The target is a Mor transcription activator family protein from Candidatus Accumulibacter.

Target sequence: MTEPPPDADASATDNLPASVRELIALIGLAPTLALVNVWGGQILHVPTGDNPNSKARRRLVAVIGDSATEALIWNYPGAKLTIARCVAAMRDERDRRIIAAYGAGTPVAQLVADHQLTDRRIRTIIKRSPGDSVAGLAPGQARQLALFEA

Starting minibinder sequence: QNFDFDFEGYEVDPDFEREAREILRRLTRIYNEVLAAGGRLSREERERYLREVARLRREMMRIAKKVPESEALKKVRALVRYLVRFLVRRLLSQ

Backbone model:
């Protein structure tokens, strides 16, 4: 699962459809974004899980990964899910969570793994955060250094 | 409310039974605490509950893989799924 969110009430999550917010809570933000990117505006037929080798399951694994596929099937076996068309809002929410996690001290390498983005893309996203620009340091590391200097 | 599962009458792995009972006990406690709060949970408290519910779901998925499919497993999984989905929806709606 993604990091614990420090302040979700100010996020774009409240502006996301309830079904997408539920998916984020159940399978994670990055897998949900991948789902929305591929199936946004469509009906996704979730496998029942009876056939672990089904073509549908393999396609899900290719899009959202094995762990998220297992969670999706566990929560929605055999369901027909209407997937909201909200890619832009999802990317905004992802970026806000990345910025917040960086500000809380999460290393860039962890953000790369958590969000399936390149190091360069993560660094581009965090540079948009005013006041957090300390060359080569996470904001938590900058706060730690400041505490030592005081 | 108490969301217990009656394992009497089912032949189940004792380690699975013990772990499943603990998961249900913890989900029940969260359920009762969330209802007792009546929508007055802070953002931090809602997020803490959501993380714990997600952890318990992952634990249920983990222990379910260790045992063969059975009627008991199907019913316990359905109960845990119900509680997880209810709690997620309730916590997100506040």
């Amino acid at each position: 699962m993604t990091e614990p969110p420090p302040d979700a009430d100010a996020s774009a999550t409240d502006n996301l459809p309830a079904s997408v917010r539920e998916l984020i809570a159940l399978i994670g933000l990055a897998p949900t974004l991948a789902l929305v990117n591929v199936w946004g505006g469509q009906i996704l037929h979730v496998p029942t899980g009876d056939n672990p080798n089904s073509k549908a399951r393999r396609r899900l694994v290719a899009v959202i990964g094995d762990s998220a596929t297992e969670a999706l099937i566990w929560n929605y076996p055999g369901a027909k899910l209407t997937i909201a068309r909200c890619v832009a809002a999802m990317r905004d929410e992802r970026d806000r969570r990345i910025i917040a996690a960086y500000g809380a001290g999460t290393p860039v390498a962890q953000l790369v793994a958590d969000h399936q983005l390149t190091d360069r893309r993560i660094r581009t996203i965090i540079k948009r955060s005013p006041g957090d620009s300390v060359a080569g340091l996470a904001p938590g590391q900058a706060r730690q250094l400041a505490l030592f200097e005081a | 409310q108490n969301f217990d599962f009656d394992f009497e009458g089912y032949e189940v792995d004792p380690d699975f039974e013990r772990e499943a009972r603990e998961i249900l006990r913890r989900l029940t406690r969260i359920y009762n605490e969330v209802l007792a709060a009546g929508g007055r949970l802070s953002r931090e408290e809602r997020e803490r509950y959501l993380r714990e519910v997600a952890r318990l779901r992952r634990e249920m998925m983990r222990i379910a893989k260790k045992v063969p499919e059975s009627e008991a497993l199907k019913k316990v999984r359905a109960l845990v799924r119900y509680l997880v989905r209810f709690l997620v929806r309730r916590l997100l709606s506040q």

Every structure and every effect on binding described here comes from computation, not from experiment.

Round 1 puts alanine in place of the binder's Met61, in helix 2. By the model's reckoning, this variant is a weaker binder than the starting design. Met61 lies against the target's Glu70, Ala71 and Trp74, whereas the alanine variant cannot be placed on the target with confidence. A lone methyl group is probably too short to cover that surface. The starting sequence remains the working design.

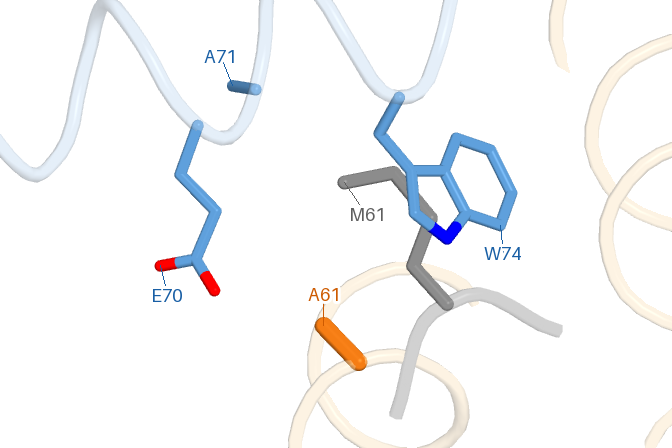
Alanine in place of Met61 near the target's Glu70, Ala71 and Trp74, with the old side chain gray, the new one orange and target residues blue. Here and below, any dashes link polar atoms that lie close in one sampled model; the description keeps to bonds found in a majority of the models.

Round 2 tries glycine in place of Ala64, also in helix 2. Relative to the working design, this mutation improves predicted binding. Neither residue makes a lasting contact with the target, but the binder shifts its position, and its Met60 comes to rest against the target's Trp74. Glycine usually destabilizes a helix, yet here the missing methyl group may let the binder settle more favorably. Gly64 is carried forward.

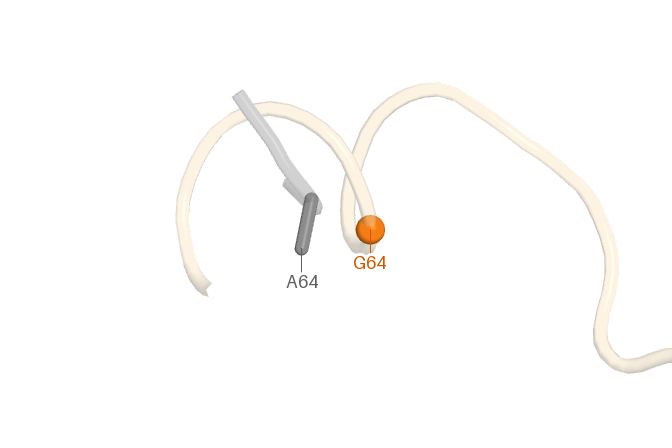
Glycine in place of Ala64, with no target residue near enough to be drawn.

Round 3 combines isoleucine in place of Met61 with alanine in place of Val67, a loop residue. For this variant, the interface is predicted to bind far worse. Met61 had covered the target's Glu70, Ala71 and Trp74, while Val67 had no regular partner there. The variant yields no reliable bound structure, so its contacts cannot be read and neither mutation can be singled out. Both are dropped.

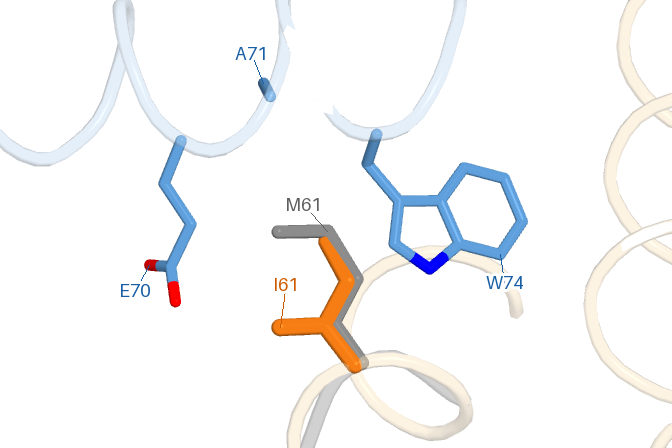
Isoleucine in place of Met61, overlaid on the earlier design's pose beside the target's Glu70, Ala71 and Trp74.

Round 4 introduces methionine in place of Arg57, in helix 2, together with alanine in place of Val67. The variant shows a large gain in predicted affinity. Arg57 had donated a hydrogen bond to the backbone of the target's Leu26 and leaned on Trp74. Met57 gives up that bond and packs against both residues as the binder repositions, while position 67 stays out of the interface. A flexible, nonpolar side chain plausibly suits a leucine and an indole ring better than a charged one, although this round alone cannot apportion the credit. Both mutations join the working design.

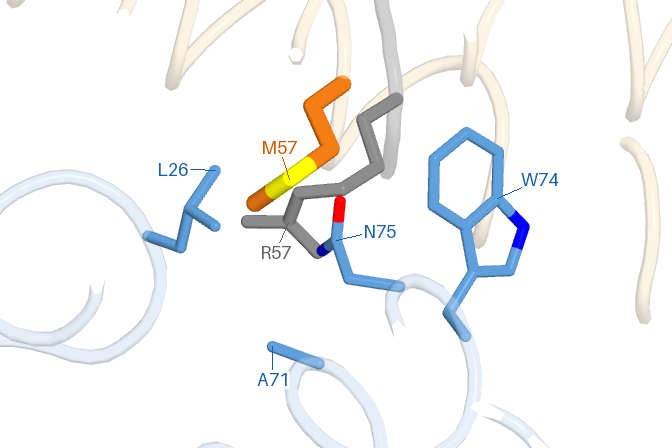
Methionine in place of Arg57, with the target's Leu26, Ala71, Trp74 and Asn75.

Round 5 turns to helix 3, with phenylalanine in place of Arg81 and tryptophan in place of Arg85. The model rates this variant a much weaker binder than the working design. Arg81 had hydrogen-bonded to the backbone of the target's Trp74, and Arg85 to that of Asn75. Arg85 had also formed a salt bridge with Glu22 and rested against Tyr76. No dependable placement emerges for the variant. The aromatic rings cannot reproduce this polar network and may be too bulky for it, but their separate effects are unknown. Both arginines stay.

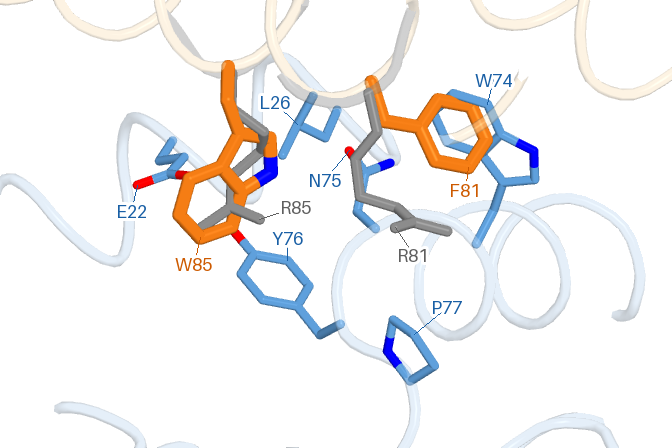
Phenylalanine in place of Arg81 and tryptophan in place of Arg85, overlaid on the earlier pose near the target's Glu22, Trp74, Asn75 and Tyr76.

Round 6 places isoleucine at the position of Val88, in helix 3. The mutation leaves the design about equivalent in predicted binding. Valine sits against the target's Glu22 and Ala25, and isoleucine keeps those contacts while reaching Leu26 as well. The site evidently has room for another carbon, but an added contact need not bring an advantage. Val88 is retained.

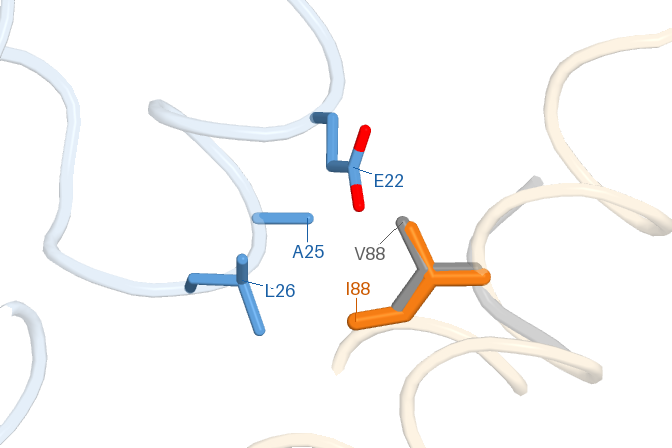
Isoleucine in place of Val88, next to the target's Glu22, Ala25 and Leu26.

Round 7 tests histidine in place of Glu44 and valine in place of Leu50, both in helix 2. The modelled interface binds much as before. Glu44 only grazes the target's Met1, and His44 has no consistent partner. Leu50 makes no lasting contact in this comparison, and Val50 just brushes Ala25. Such marginal contacts probably contribute little, and the working design is unchanged.

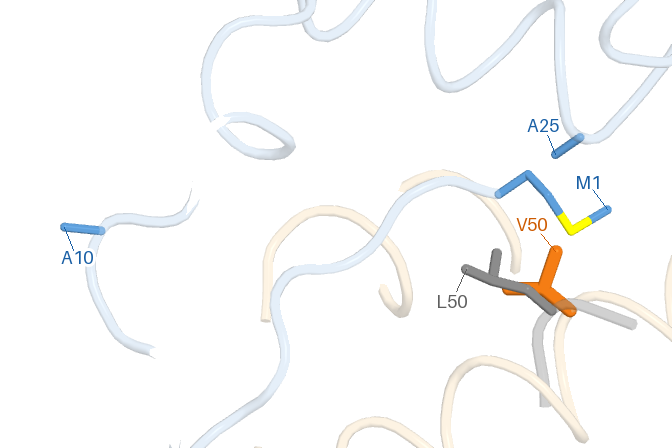
Valine in place of Leu50, with the target's Met1, Ala10 and Ala25.

Round 8 pairs serine in place of Met57 with lysine in place of Arg81. The result is a large loss of predicted affinity. Where methionine packed against the target's Leu26 and Trp74, the small, polar serine only skims Trp74 and Asn75. Lys81 preserves the hydrogen bond to the Trp74 backbone and still lies against that residue, but no longer against Asn75. The binder also moves, and its Val80 loses touch with Trp74. Thinner packing around the tryptophan is a likely cause, though the mutations are not tested separately. Neither is kept.

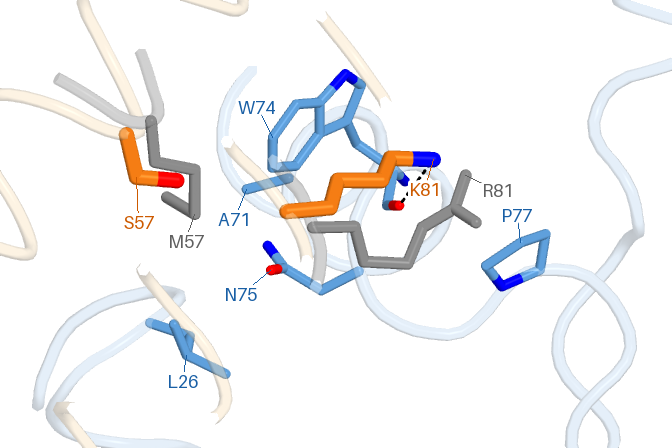
Serine in place of Met57 and lysine in place of Arg81, near the target's Leu26, Trp74 and Asn75.

Round 9 restores arginine in place of Met57. By the model's estimate, this variant binds much more weakly than the working design. Arginine recovers its hydrogen bond to the backbone of the target's Leu26 and still touches Trp74, but the packing on Leu26 disappears. A new salt bridge between the binder's Arg43 and the target's Asp9 does not make up the difference. Because Ala67 is present on both sides of this comparison, it points to Met57 as the main source of the gain in round 4. Nonpolar packing appears to be worth more here than the hydrogen bond, and Met57 stays.

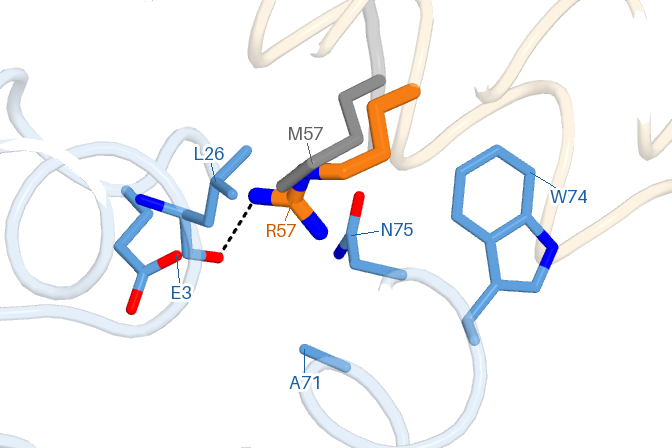
Arginine in place of Met57, with the target's Leu26, Ala71, Trp74 and Asn75.

Round 10 uses alanine in place of Arg48 and threonine in place of Val53, both in helix 2. Compared with the working design, the pair makes no real difference to predicted binding. Neither position engages the target before or after, which probably explains why removing a charge and adding a hydroxyl group matter so little. The mutations are not adopted.

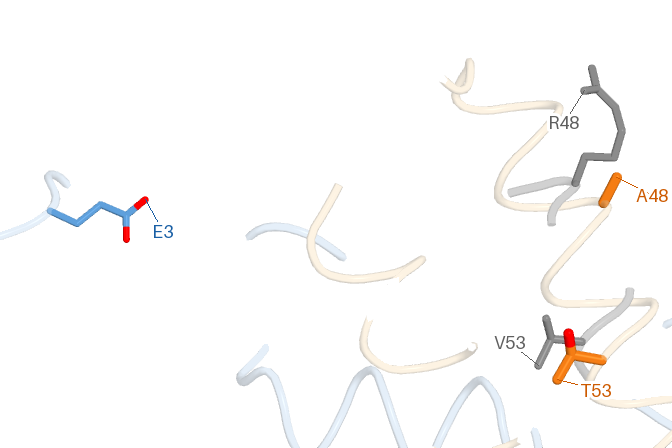
Alanine in place of Arg48 and threonine in place of Val53, with the target's Glu3.

Round 11 puts lysine in place of Leu92, near the end of helix 3. For this variant, the computed interface binds far worse. Leu92 lies against the target's Arg21 and Glu22, and its backbone accepts a hydrogen bond from Arg21. Lysine still touches both residues, but the hydrogen bond is gone and its positive charge sits close to that of Arg21. Repulsion and the lost bond are the likely penalties, despite the acidic Glu22 nearby. Leu92 remains.

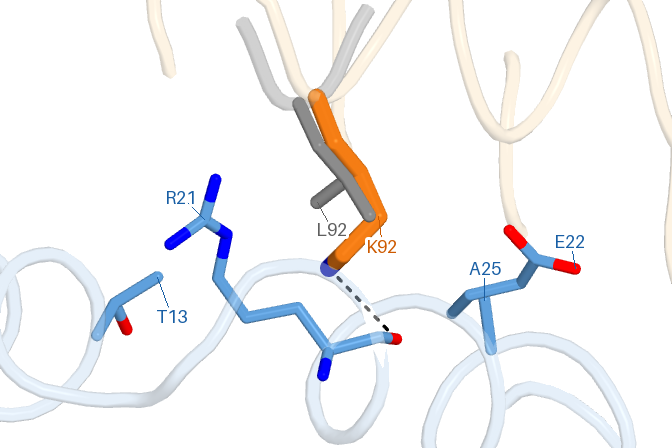
Lysine in place of Leu92, near the target's Arg21, Glu22 and Ala25.

Round 12 tries lysine in place of Arg89, in helix 3. Predicted affinity is about level with that of the working design. Like arginine, lysine lies along the target's Glu22 and forms a salt bridge with it, suggesting that either long, positive side chain can serve. The binder's Arg85 loses its own salt bridge to Glu22 at no evident cost. With nothing gained, Arg89 is kept.

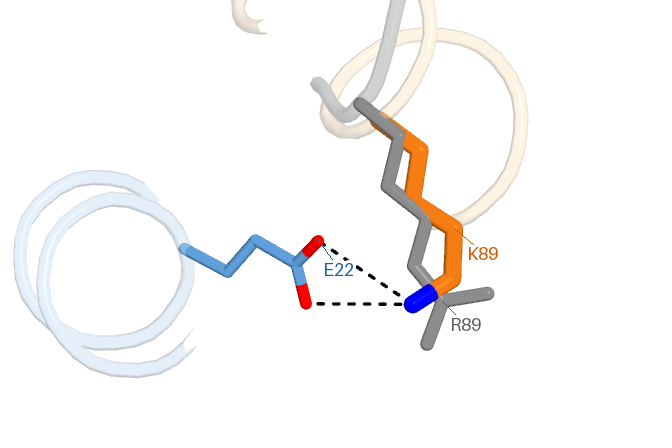
Lysine in place of Arg89, beside the target's Glu22.

Round 13 introduces isoleucine in place of Met61, this time alone. The model judges the variant a stronger binder than the working design. Isoleucine keeps the packing on the target's Ala71 and Trp74 but gives up Glu70, and the salt bridge from the binder's Arg85 to Glu22 lapses. These contacts do not explain the gain, though a compact, branched side chain may fit the nonpolar patch more snugly. Ile61 is carried forward.

The comparison with round 3 is instructive. That variant also carries Ile61 and Ala67, and differs from this one only in having arginine at position 57. The predicted value of a mutation can thus depend on its neighbors, here a residue one helical turn away.

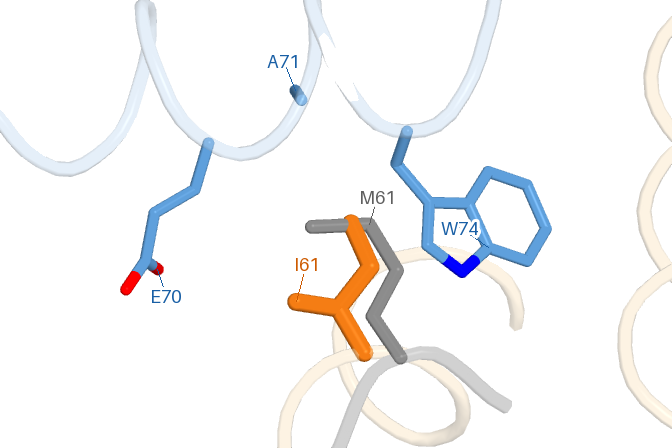
Isoleucine in place of Met61, with the target's Glu70, Ala71 and Trp74.

Round 14 combines aspartate in place of Glu47, in helix 2, with glutamate in place of Arg81. Relative to the working design, these mutations make predicted binding far poorer, and no trustworthy complex is obtained. Glu47 had no regular contact with the target, whereas Arg81 had bonded to the backbone of Trp74 and lain against Trp74 and Asn75. A carboxylate cannot donate a hydrogen bond to a backbone carbonyl, which makes Glu81 the likelier cause, although it is not isolated. Both mutations are discarded.

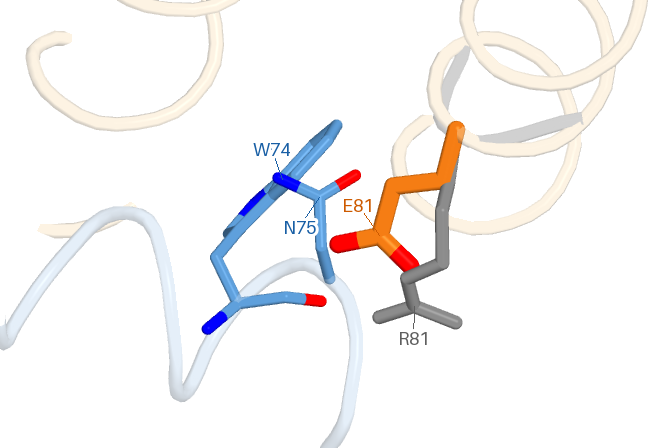
Glutamate in place of Arg81, overlaid on the earlier pose beside the target's Trp74 and Asn75.

Round 15 tests glutamine in place of Arg81. The interface of this variant is expected to bind about as well as before. Glutamine's amide maintains the hydrogen bond to the backbone of the target's Trp74, and the side chain still packs on that residue, though not on Asn75. The binder shifts, and its Arg43 gains a hydrogen bond to the target's Ser11. Position 81 therefore seems to need a hydrogen bond donor more than a positive charge, although the donor Lys81 is not enough to offset Ser57 in round 8. The working design keeps Arg81.

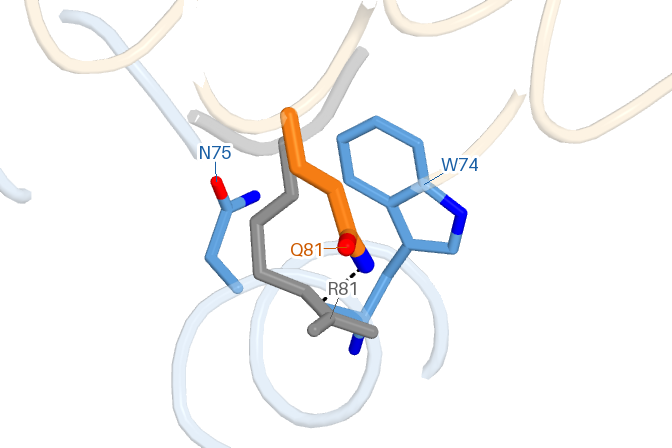
Glutamine in place of Arg81, next to the target's Trp74 and Asn75.

Round 16 puts tryptophan in place of both Leu50 and Met60, in helix 2. Predicted affinity falls sharply. In the current working design, Leu50 makes only glancing contact with the target's Ala25, and Met60 rests on Trp74. The model cannot settle on a bound arrangement for the variant. The large indole rings may crowd the interface or disturb the binder's own packing, but which one matters is unresolved. Neither is kept.

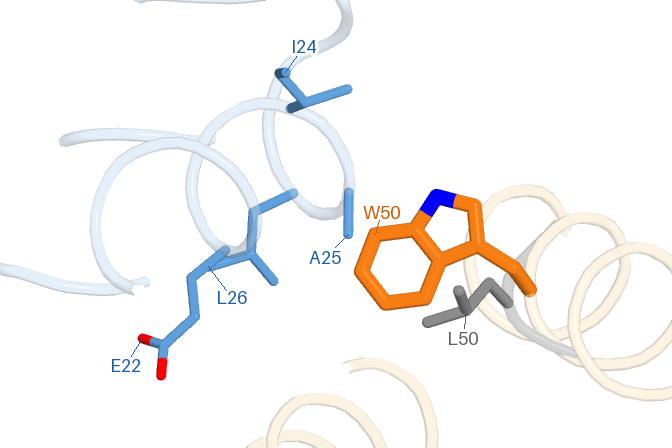
Tryptophan in place of Leu50, overlaid on the earlier pose near the target's Glu22, Ile24, Ala25 and Leu26.

The best design overall is the one from round 13, which differs from the start by Met57, Ile61, Gly64 and Ala67. Its interface is modelled with confidence, and it is predicted to bind far better than the starting design.

Final sequence: QNFDFDFEGYEVDPDFEREAREILRRLTRIYNEVLAAGGRLSREERERYLREVARLMREMIRIGKKAPESEALKKVRALVRYLVRFLVRRLLSQ

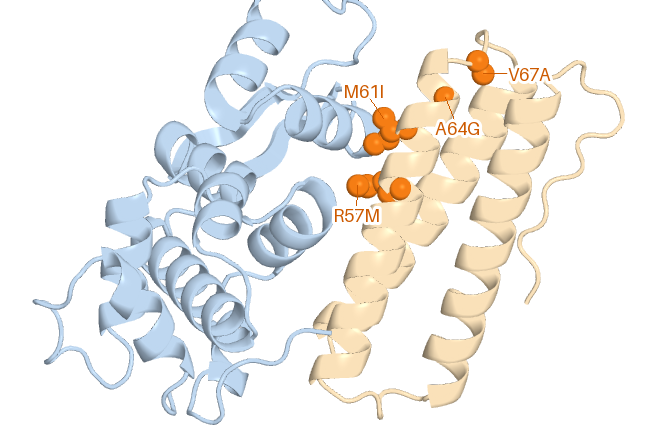
The whole final complex, with the target pale blue, the binder pale orange and the side chains that differ from the start as orange spheres.

Against this target, the predictions favor nonpolar packing around Trp74 and the neighboring Leu26 and Ala71. The binder supplies it through Met57, Met60 and Ile61, supported by Arg77 and Val80. Methionine is clearly preferred to arginine at position 57. Position 61 appears to need more bulk than alanine, with isoleucine favored over methionine once Met57 is present. Glycine at position 64 seems to help indirectly, through the way the binder sits.

Around this core, the predictions favor polar groups matched to their partners. Position 81 suits a long hydrogen bond donor, arginine or glutamine, for the backbone of the target's Trp74, while the binder's Arg85 bonds to the backbone of Asn75. Position 89 takes arginine or lysine opposite the target's Glu22, position 88 takes valine or isoleucine against Glu22 and Ala25, and position 92 favors an uncharged leucine beside Arg21. The binder's Lys65 also pairs with the target's Glu70, and Arg43 reaches the backbone of Asp9, though neither is tested by mutation.

The clearest things to avoid are arginine at position 57, alanine at 61 and a positive charge at 92. On the weaker evidence of paired mutations, the predictions also disfavor serine at 57, an acidic residue at 81, and large aromatic rings placed together at 81 and 85 or at 50 and 60.